Scientist: A lone histidine sits among the leucines of a largely helical site on our target, a ribbon-helix-helix CopG domain-containing protein from Hyphomicrobiales.

The target sequence is: MTVDDRLEIRITGEEKAALGQRAKAEGIPVSTLMRRGIRAVLQRPGRLEAQDAGAIVALCRRVNSLAARLDTIGANSDEIRALQRDLAQAHADGRSLLER

The starting 78-residue minibinder is: MSEEEEEEEEEEEEEEERELYREIQKTLDKSDKYMTEVERNIDTAPEKARKTAKKQLRASRRLLELMAELLRLEIERQ

A model of the two together, with the target as the first chain:
């Protein structure tokens, strides 16, 4: 399915400014930010399409590599922190596919 | 295939999609919770943080498995 319909609402000037500021901070269009909110209210995932298969496979390989890395490190705070940053990025990339 | 069989199949696919969405949301929440717990413990209890990071990785794997199932369902509907 594609994004091909329209909904129009009135919001306060403060709401519009806050949405704009948040969208700018995240580096995404306001429409993407609003669509994320709509999907959260509806409890629906975003659309995954056949061309997303490669991205999902790549994410699986990244997570598996991180799991293997965790098995080789001990209780070292710096190594765990580095791994967590990489895992957070992989998680964010996966969330981004769900929210397009 | 009859119209009743087609409607039943579509209803089952829609229910499967809703269940996948619910599981995806639960898994995202769980992963976020573990991430916060790792950050909380990483300096004071690094062994606990390492254990929690393993749980976070398992949640991330589960998330990706659910996304793959959702993709399979979407491809089959085309």
């Amino acid at each position: 399915m594609t994004v091909d319909d329209r909904l129009e609402i009135r919001i306060t000037g403060e709401e519009k400014a806050a949405l704009g500021q948040r969208a700018k901070a995240e580096g995404i269009p306001v429409s993407t930010l609003m669509r994320r909110g709509i999907r959260a209210v509806l409890q629906r995932p975003g659309r995954l399409e056949a061309q997303d298969a490669g991205a999902i496979v790549a994410l699986c390989r990244r997570v598996n590599s991180l799991a293997a890395r965790l098995d080789t490190i001990g209780a070292n705070s710096d190594e765990i922190r580095a791994l967590q940053r990489d895992l957070a990025q992989a998680h964010a990339d996966g969330r981004s596919l769900l929210e397009r | 295939m009859s119209e009743e069989e087609e409607e039943e199949e579509e209803e089952e696919e829609e229910e499967e999609e809703r269940e996948l969405y619910r599981e995806i949301q639960k898994t995202l929440d769980k992963s976020d919770k573990y991430m916060t717990e790792v950050e909380r413990n990483i300096d004071t209890a690094p062994e606990k943080a390492r254990k929690t990071a393993k749980k976070q990785l398992r949640a991330s794997r589960r998330l990706l498995e659910l996304m793959a199932e959702l993709l399979r369902l979407e491809i089959e509907r085309q």

Colleague: Every structure and binding outcome here is a computer prediction, not a measurement.

Scientist: So if I introduce E39S+I42D+L64V into the binder, does binding go down?

Colleague: Yes, predicted binding drops, so the start remains the running best. The shorter V64 keeps target L59 and C60 but misses V63, while D42 gives up isoleucine's packing against target S77, I80 and R81. S39 has no steady partner. Lost nonpolar contact is a plausible cause, though no edit is isolated.

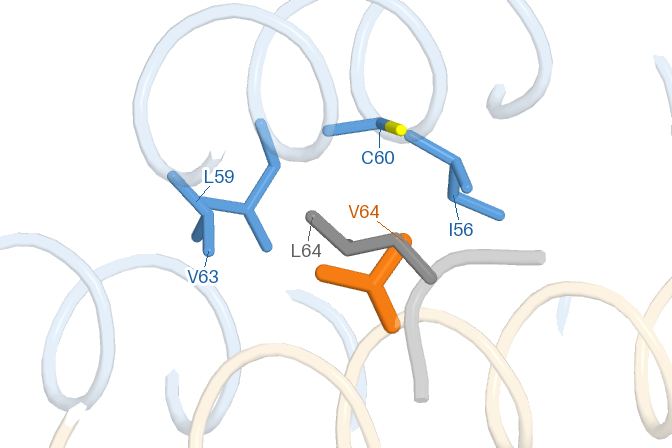
L64V beside target I56, L59, C60 and V63, with the old side chain gray, the new one orange and target residues blue. Only one of the repeated predictions is pictured each time, with dashes for its possible hydrogen bonds; the text goes by what most predictions agree on, which may be fewer bonds.

Scientist: Assess whether K54R+E74H damages binding.

Colleague: It doesn't; predicted binding improves, and both second-helix edits enter the running best. R54 still rests against target L70 and adds a salt bridge to D71. Where E74 only grazed target L48, H74 hydrogen-bonds to that residue's backbone, lies against target R47 and bonds to it through its own backbone. Either edit could supply the gain.

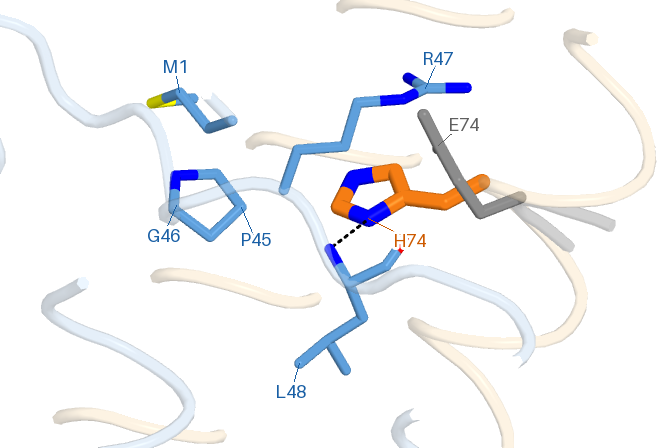
E74H with target M1, P45, G46, R47 and L48.

Scientist: Does I24M+V38P reduce how well that design holds on?

Colleague: No, the modelled hold is about the same, and neither edit is kept. On the first helix, M24 still meets target L98 and P38 still meets Q84, despite proline's tendency to disturb helices.

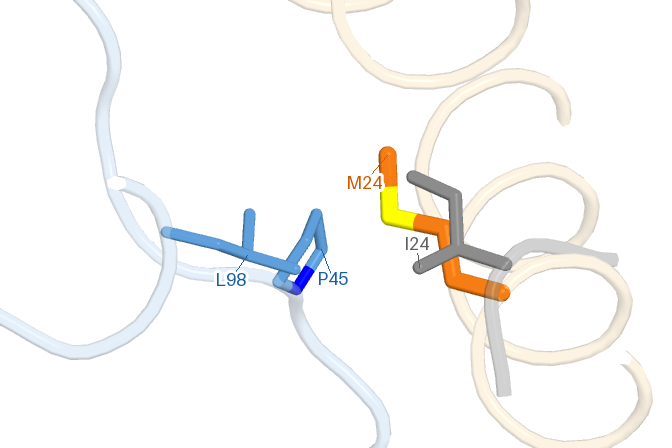
I24M with target P45 and L98.

Scientist: If I introduce L28V+P46V, does binding go down?

Colleague: Yes, it is predicted to drop sharply, and the binder cannot be placed reliably. Beforehand, L28 only brushes target H91 and R95, and P46 rests on target A75. Those modest contacts don't explain so large a loss, though proline may help define the start of the second helix.

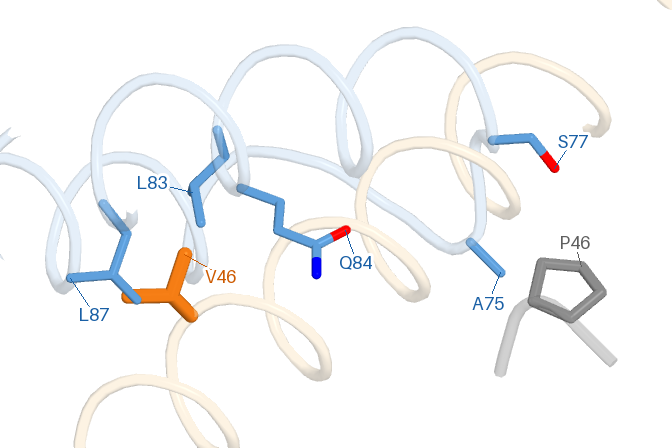
P46V laid onto the earlier design's pose, with target A75, S77, L83, Q84 and L87.

Scientist: Assess whether E17I+H74R harms binding.

Colleague: It does; computed binding suffers. I17 still touches target P45 but cannot form glutamate's salt bridge to R44. R74 loses histidine's hydrogen bonds and merely skims the target loop, perhaps because a long, positive side chain is a poor match near target R47.

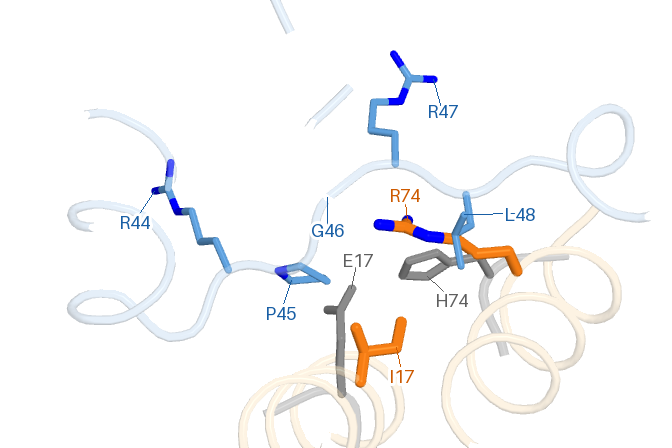
H74R and E17I with target R44, P45, G46, R47 and L48.

Scientist: Does I24W+Q78D loosen the hold?

Colleague: No, the expected hold is essentially unchanged, so the running best stands. The larger W24 reaches target R95 and E99 as well as L98, and terminal D78 trades a hydrogen bond to target E49 for a salt bridge to R47. However, binder D32 loses its links to target H91 and R95, which may offset the gains.

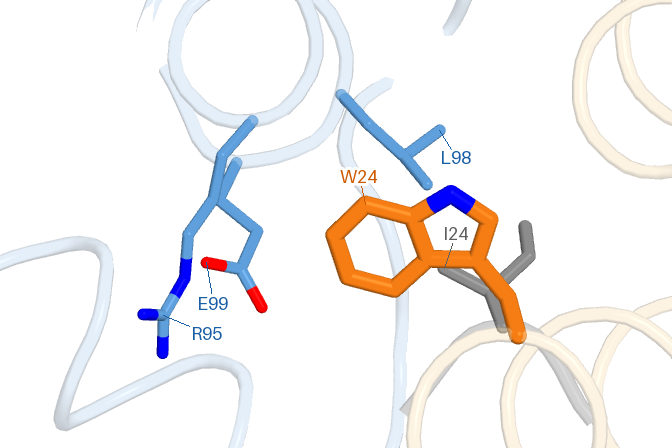
I24W with target R95, L98 and E99.

Scientist: And with I42W+R50V+L70F, does binding fall?

Colleague: Yes, steeply in the prediction, with no dependable bound arrangement. Valine cannot reproduce R50's hydrogen bonds to the backbone of target L70 and I73. The aromatic rings might also crowd the places where binder I42 meets target I80 and binder L70 meets target P45 and L48.

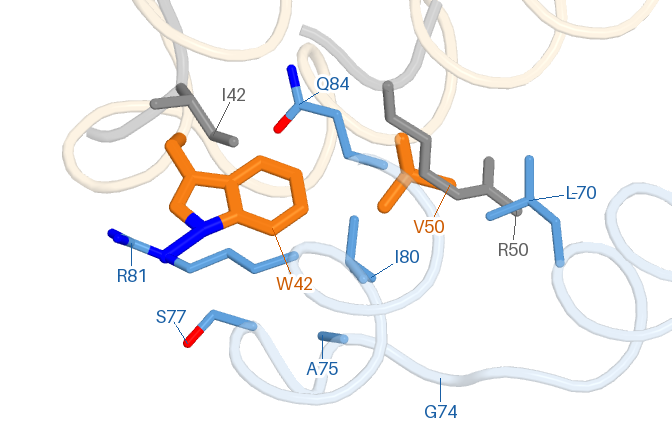
I42W and R50V with target L70, G74, A75, S77, I80, R81 and Q84.

Scientist: Assess whether I42V+H74Q+Q78D damages binding.

Colleague: It doesn't; predicted binding is stable, though nothing carries forward. V42 preserves isoleucine's contacts, Q74 reproduces histidine's bonds to target R47 and L48, and D78 again pairs with R47. This suggests that position 74 needs suitable hydrogen bonding more than a ring.

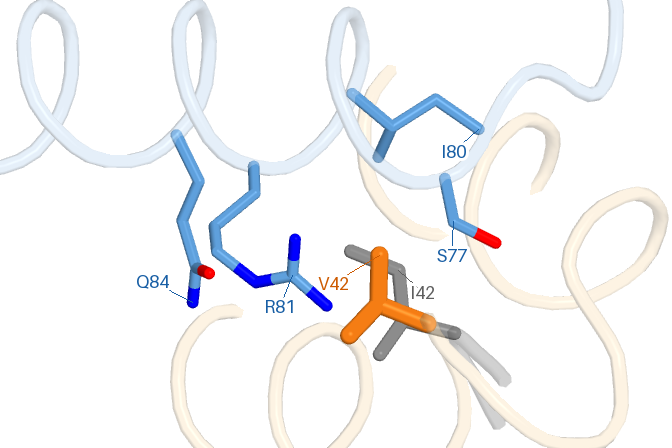
I42V with target S77, I80, R81 and Q84.

Scientist: If this round brings in P46K+R50K+H74Y, does binding go down?

Colleague: Yes, the computed drop is large. K46 still touches target A75, but K50 bonds to the backbone of target I73 alone, where arginine's broader head also reached L70. Y74 lies against target R47 and L48 without hydrogen bonds, and binder Y21 loses some contacts too. The missing backbone bonds may add up.

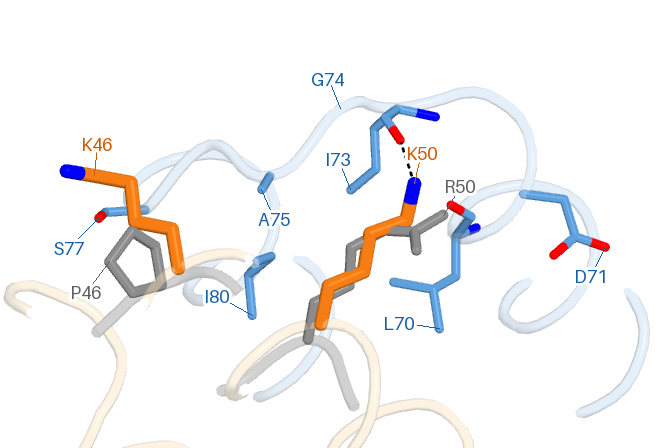
R50K and P46K with target L70, D71, I73, G74, A75, S77 and I80.

Scientist: Does Y21K+M35S weaken the hold?

Colleague: Yes, the modelled hold is much weaker. Y21 spreads across target R39, A40, Q43, R44 and P45, hydrogen-bonding to the backbone there, whereas K21 finds no lasting contact, possibly repelled by the arginines. S35 bonds to target Q84 but lacks methionine's reach to A88 and H91.

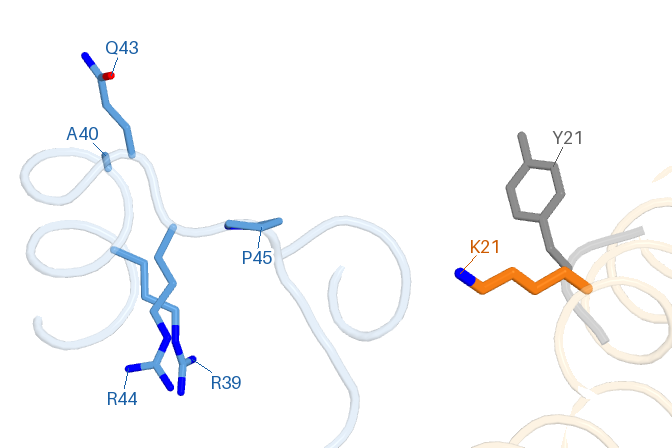
Y21K with target R39, A40, Q43, R44 and P45.

Scientist: Assess whether Q56E+S60P hurts binding.

Colleague: It does; predicted binding suffers. E56 keeps target L87 and P60 keeps V63, but elsewhere binder L57 and L71 lose target L66 and I56, respectively. A proline midway along the second helix may distort it enough to shift them.

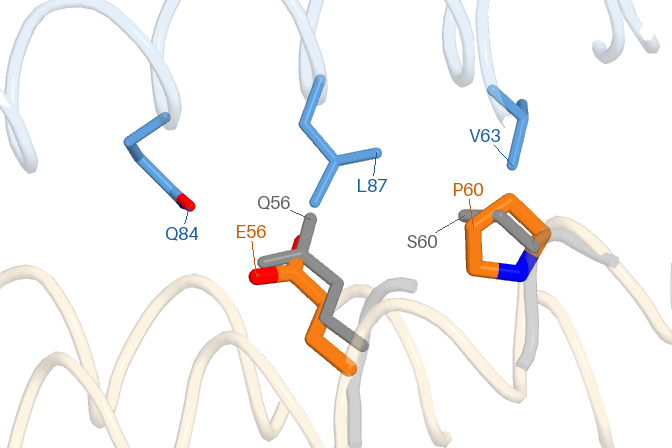
Q56E and S60P with target V63, Q84 and L87.

Scientist: If I introduce Y21Q+L28N+L70N, does binding decline?

Colleague: Yes, it is expected to fall a long way. N28 gains a hydrogen bond to target H91, but Q21 and N70 barely reach the target loop around R47. Tyrosine and leucine both covered target P45, so that patch seems to prefer their water-avoiding surfaces to amides.

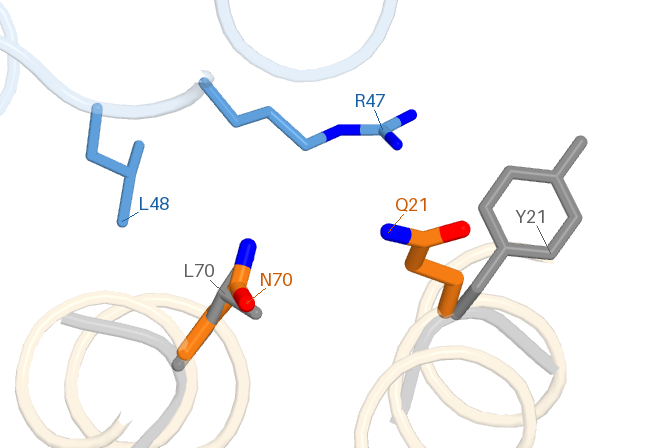
Y21Q and L70N near target R47 and L48, with the old binder laid onto the new pose.

Scientist: Does E39M+L64E+L71P reduce the hold?

Colleague: Yes, the predicted hold is greatly reduced, and no trustworthy complex emerges. E39 hardly touches the target, making the leucine edits likelier causes. E64 would put a charge against target L59, C60 and V63, while P71 could bend the helix where leucine meets target L48, E49, A53 and I56.

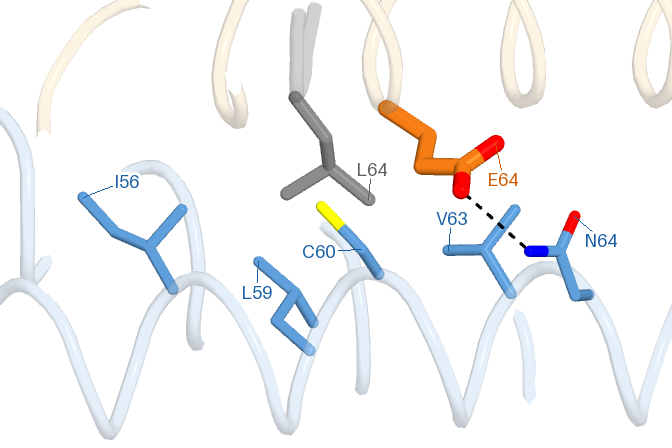
L64E with target I56, L59, C60, V63 and N64.

Scientist: Assess whether Y21D+D32Y+D43Y damages binding.

Colleague: It does; modelled binding weakens. Of tyrosine's partners, D21 retains only target P45. Y32 loses aspartate's hydrogen bond to target H91 and salt bridge to R95. Y43 touches target S77 and replaces the salt bridge to R81 with a hydrogen bond. Their shares of the loss can't be separated.

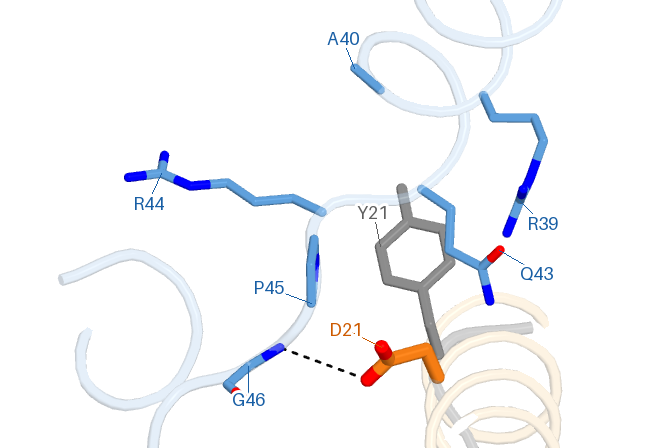
Y21D with target R39, A40, Q43, R44, P45 and G46.

Scientist: Does binding go down with M35N+D43N?

Colleague: No, it holds steady in the prediction, and the running best stays. N35 exchanges methionine's contact with target A88 and H91 for closer engagement of Q84. N43 hydrogen-bonds to target R81, suggesting that the salt bridge there is dispensable.

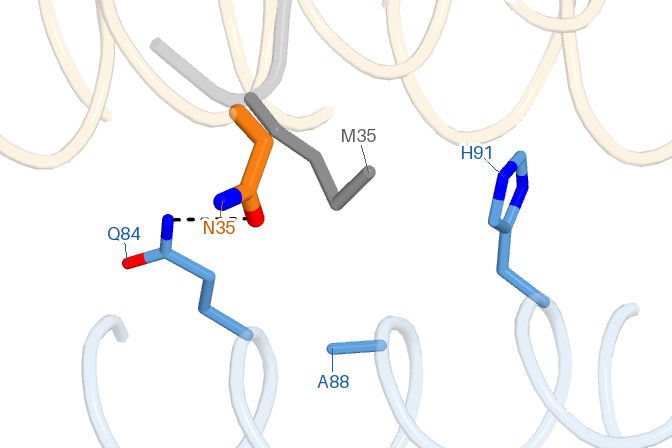
M35N with target Q84, A88 and H91.

Scientist: Does L28I+E39L+S60V reduce how well the binder holds on?

Colleague: No, the predicted hold becomes firmer, and this becomes the running best. I28 settles against target H91 and R95, which leucine only brushed. V60 meets target L87 and H91, where serine touched V63. L39, like glutamate, scarcely reaches target Q84. Nonpolar packing around the histidine from both helices may explain the gain, though the edits arrive together.

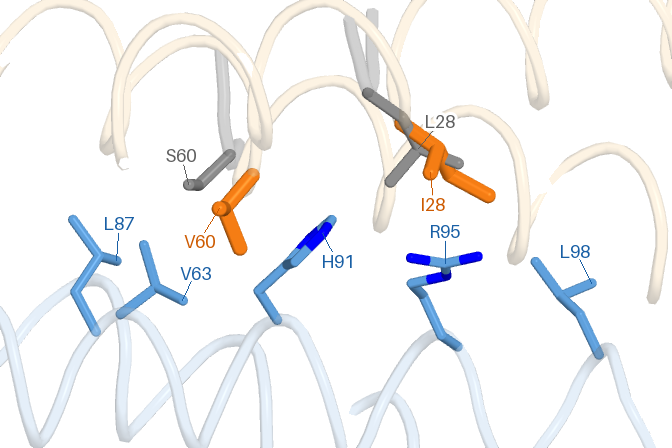
L28I and S60V with target V63, L87, H91, R95 and L98.

Scientist: Which design is best overall?

Colleague: That one, carrying L28I+E39L+K54R+S60V+E74H. It is predicted to bind better than the start, with a confidently modelled interface.

Its sequence is: MSEEEEEEEEEEEEEEERELYREIQKTIDKSDKYMTEVLRNIDTAPEKARKTARKQLRAVRRLLELMAELLRLHIERQ

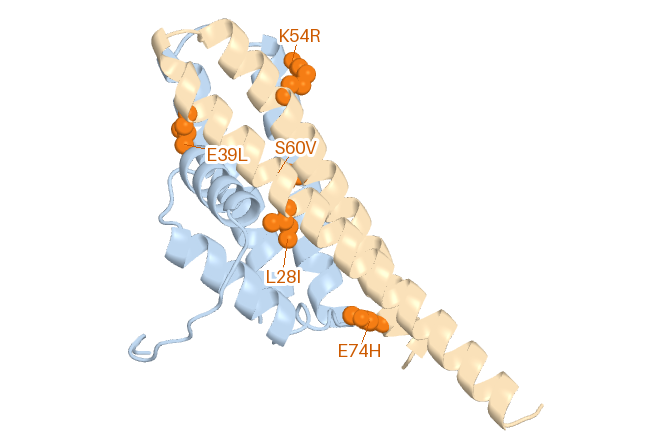
The whole final complex, with the target pale blue, the binder pale orange and side chains that differ from the start as orange spheres.

Scientist: So what does this target want from a binder?

Colleague: The predictions favor a nonpolar face built from binder L57, L64, M67, L70 and L71, with isoleucine or valine at 42 and the branched I28 and V60 against target H91. Around it, they favor tyrosine at 21 over target P45, aspartate at 32 facing target R95, arginine at 50 for the target backbone, arginine at 54 facing target D71, and histidine or glutamine at 74 for the target loop. Binder positions 24, 38 and 78 look tolerant.

Since the edits come in groups, the cautions are inferences too: avoid shortening or charging binder L64, putting proline at 60 or 71, and giving up the packing at 21 and 70 or the hydrogen bonds at 50 and 74.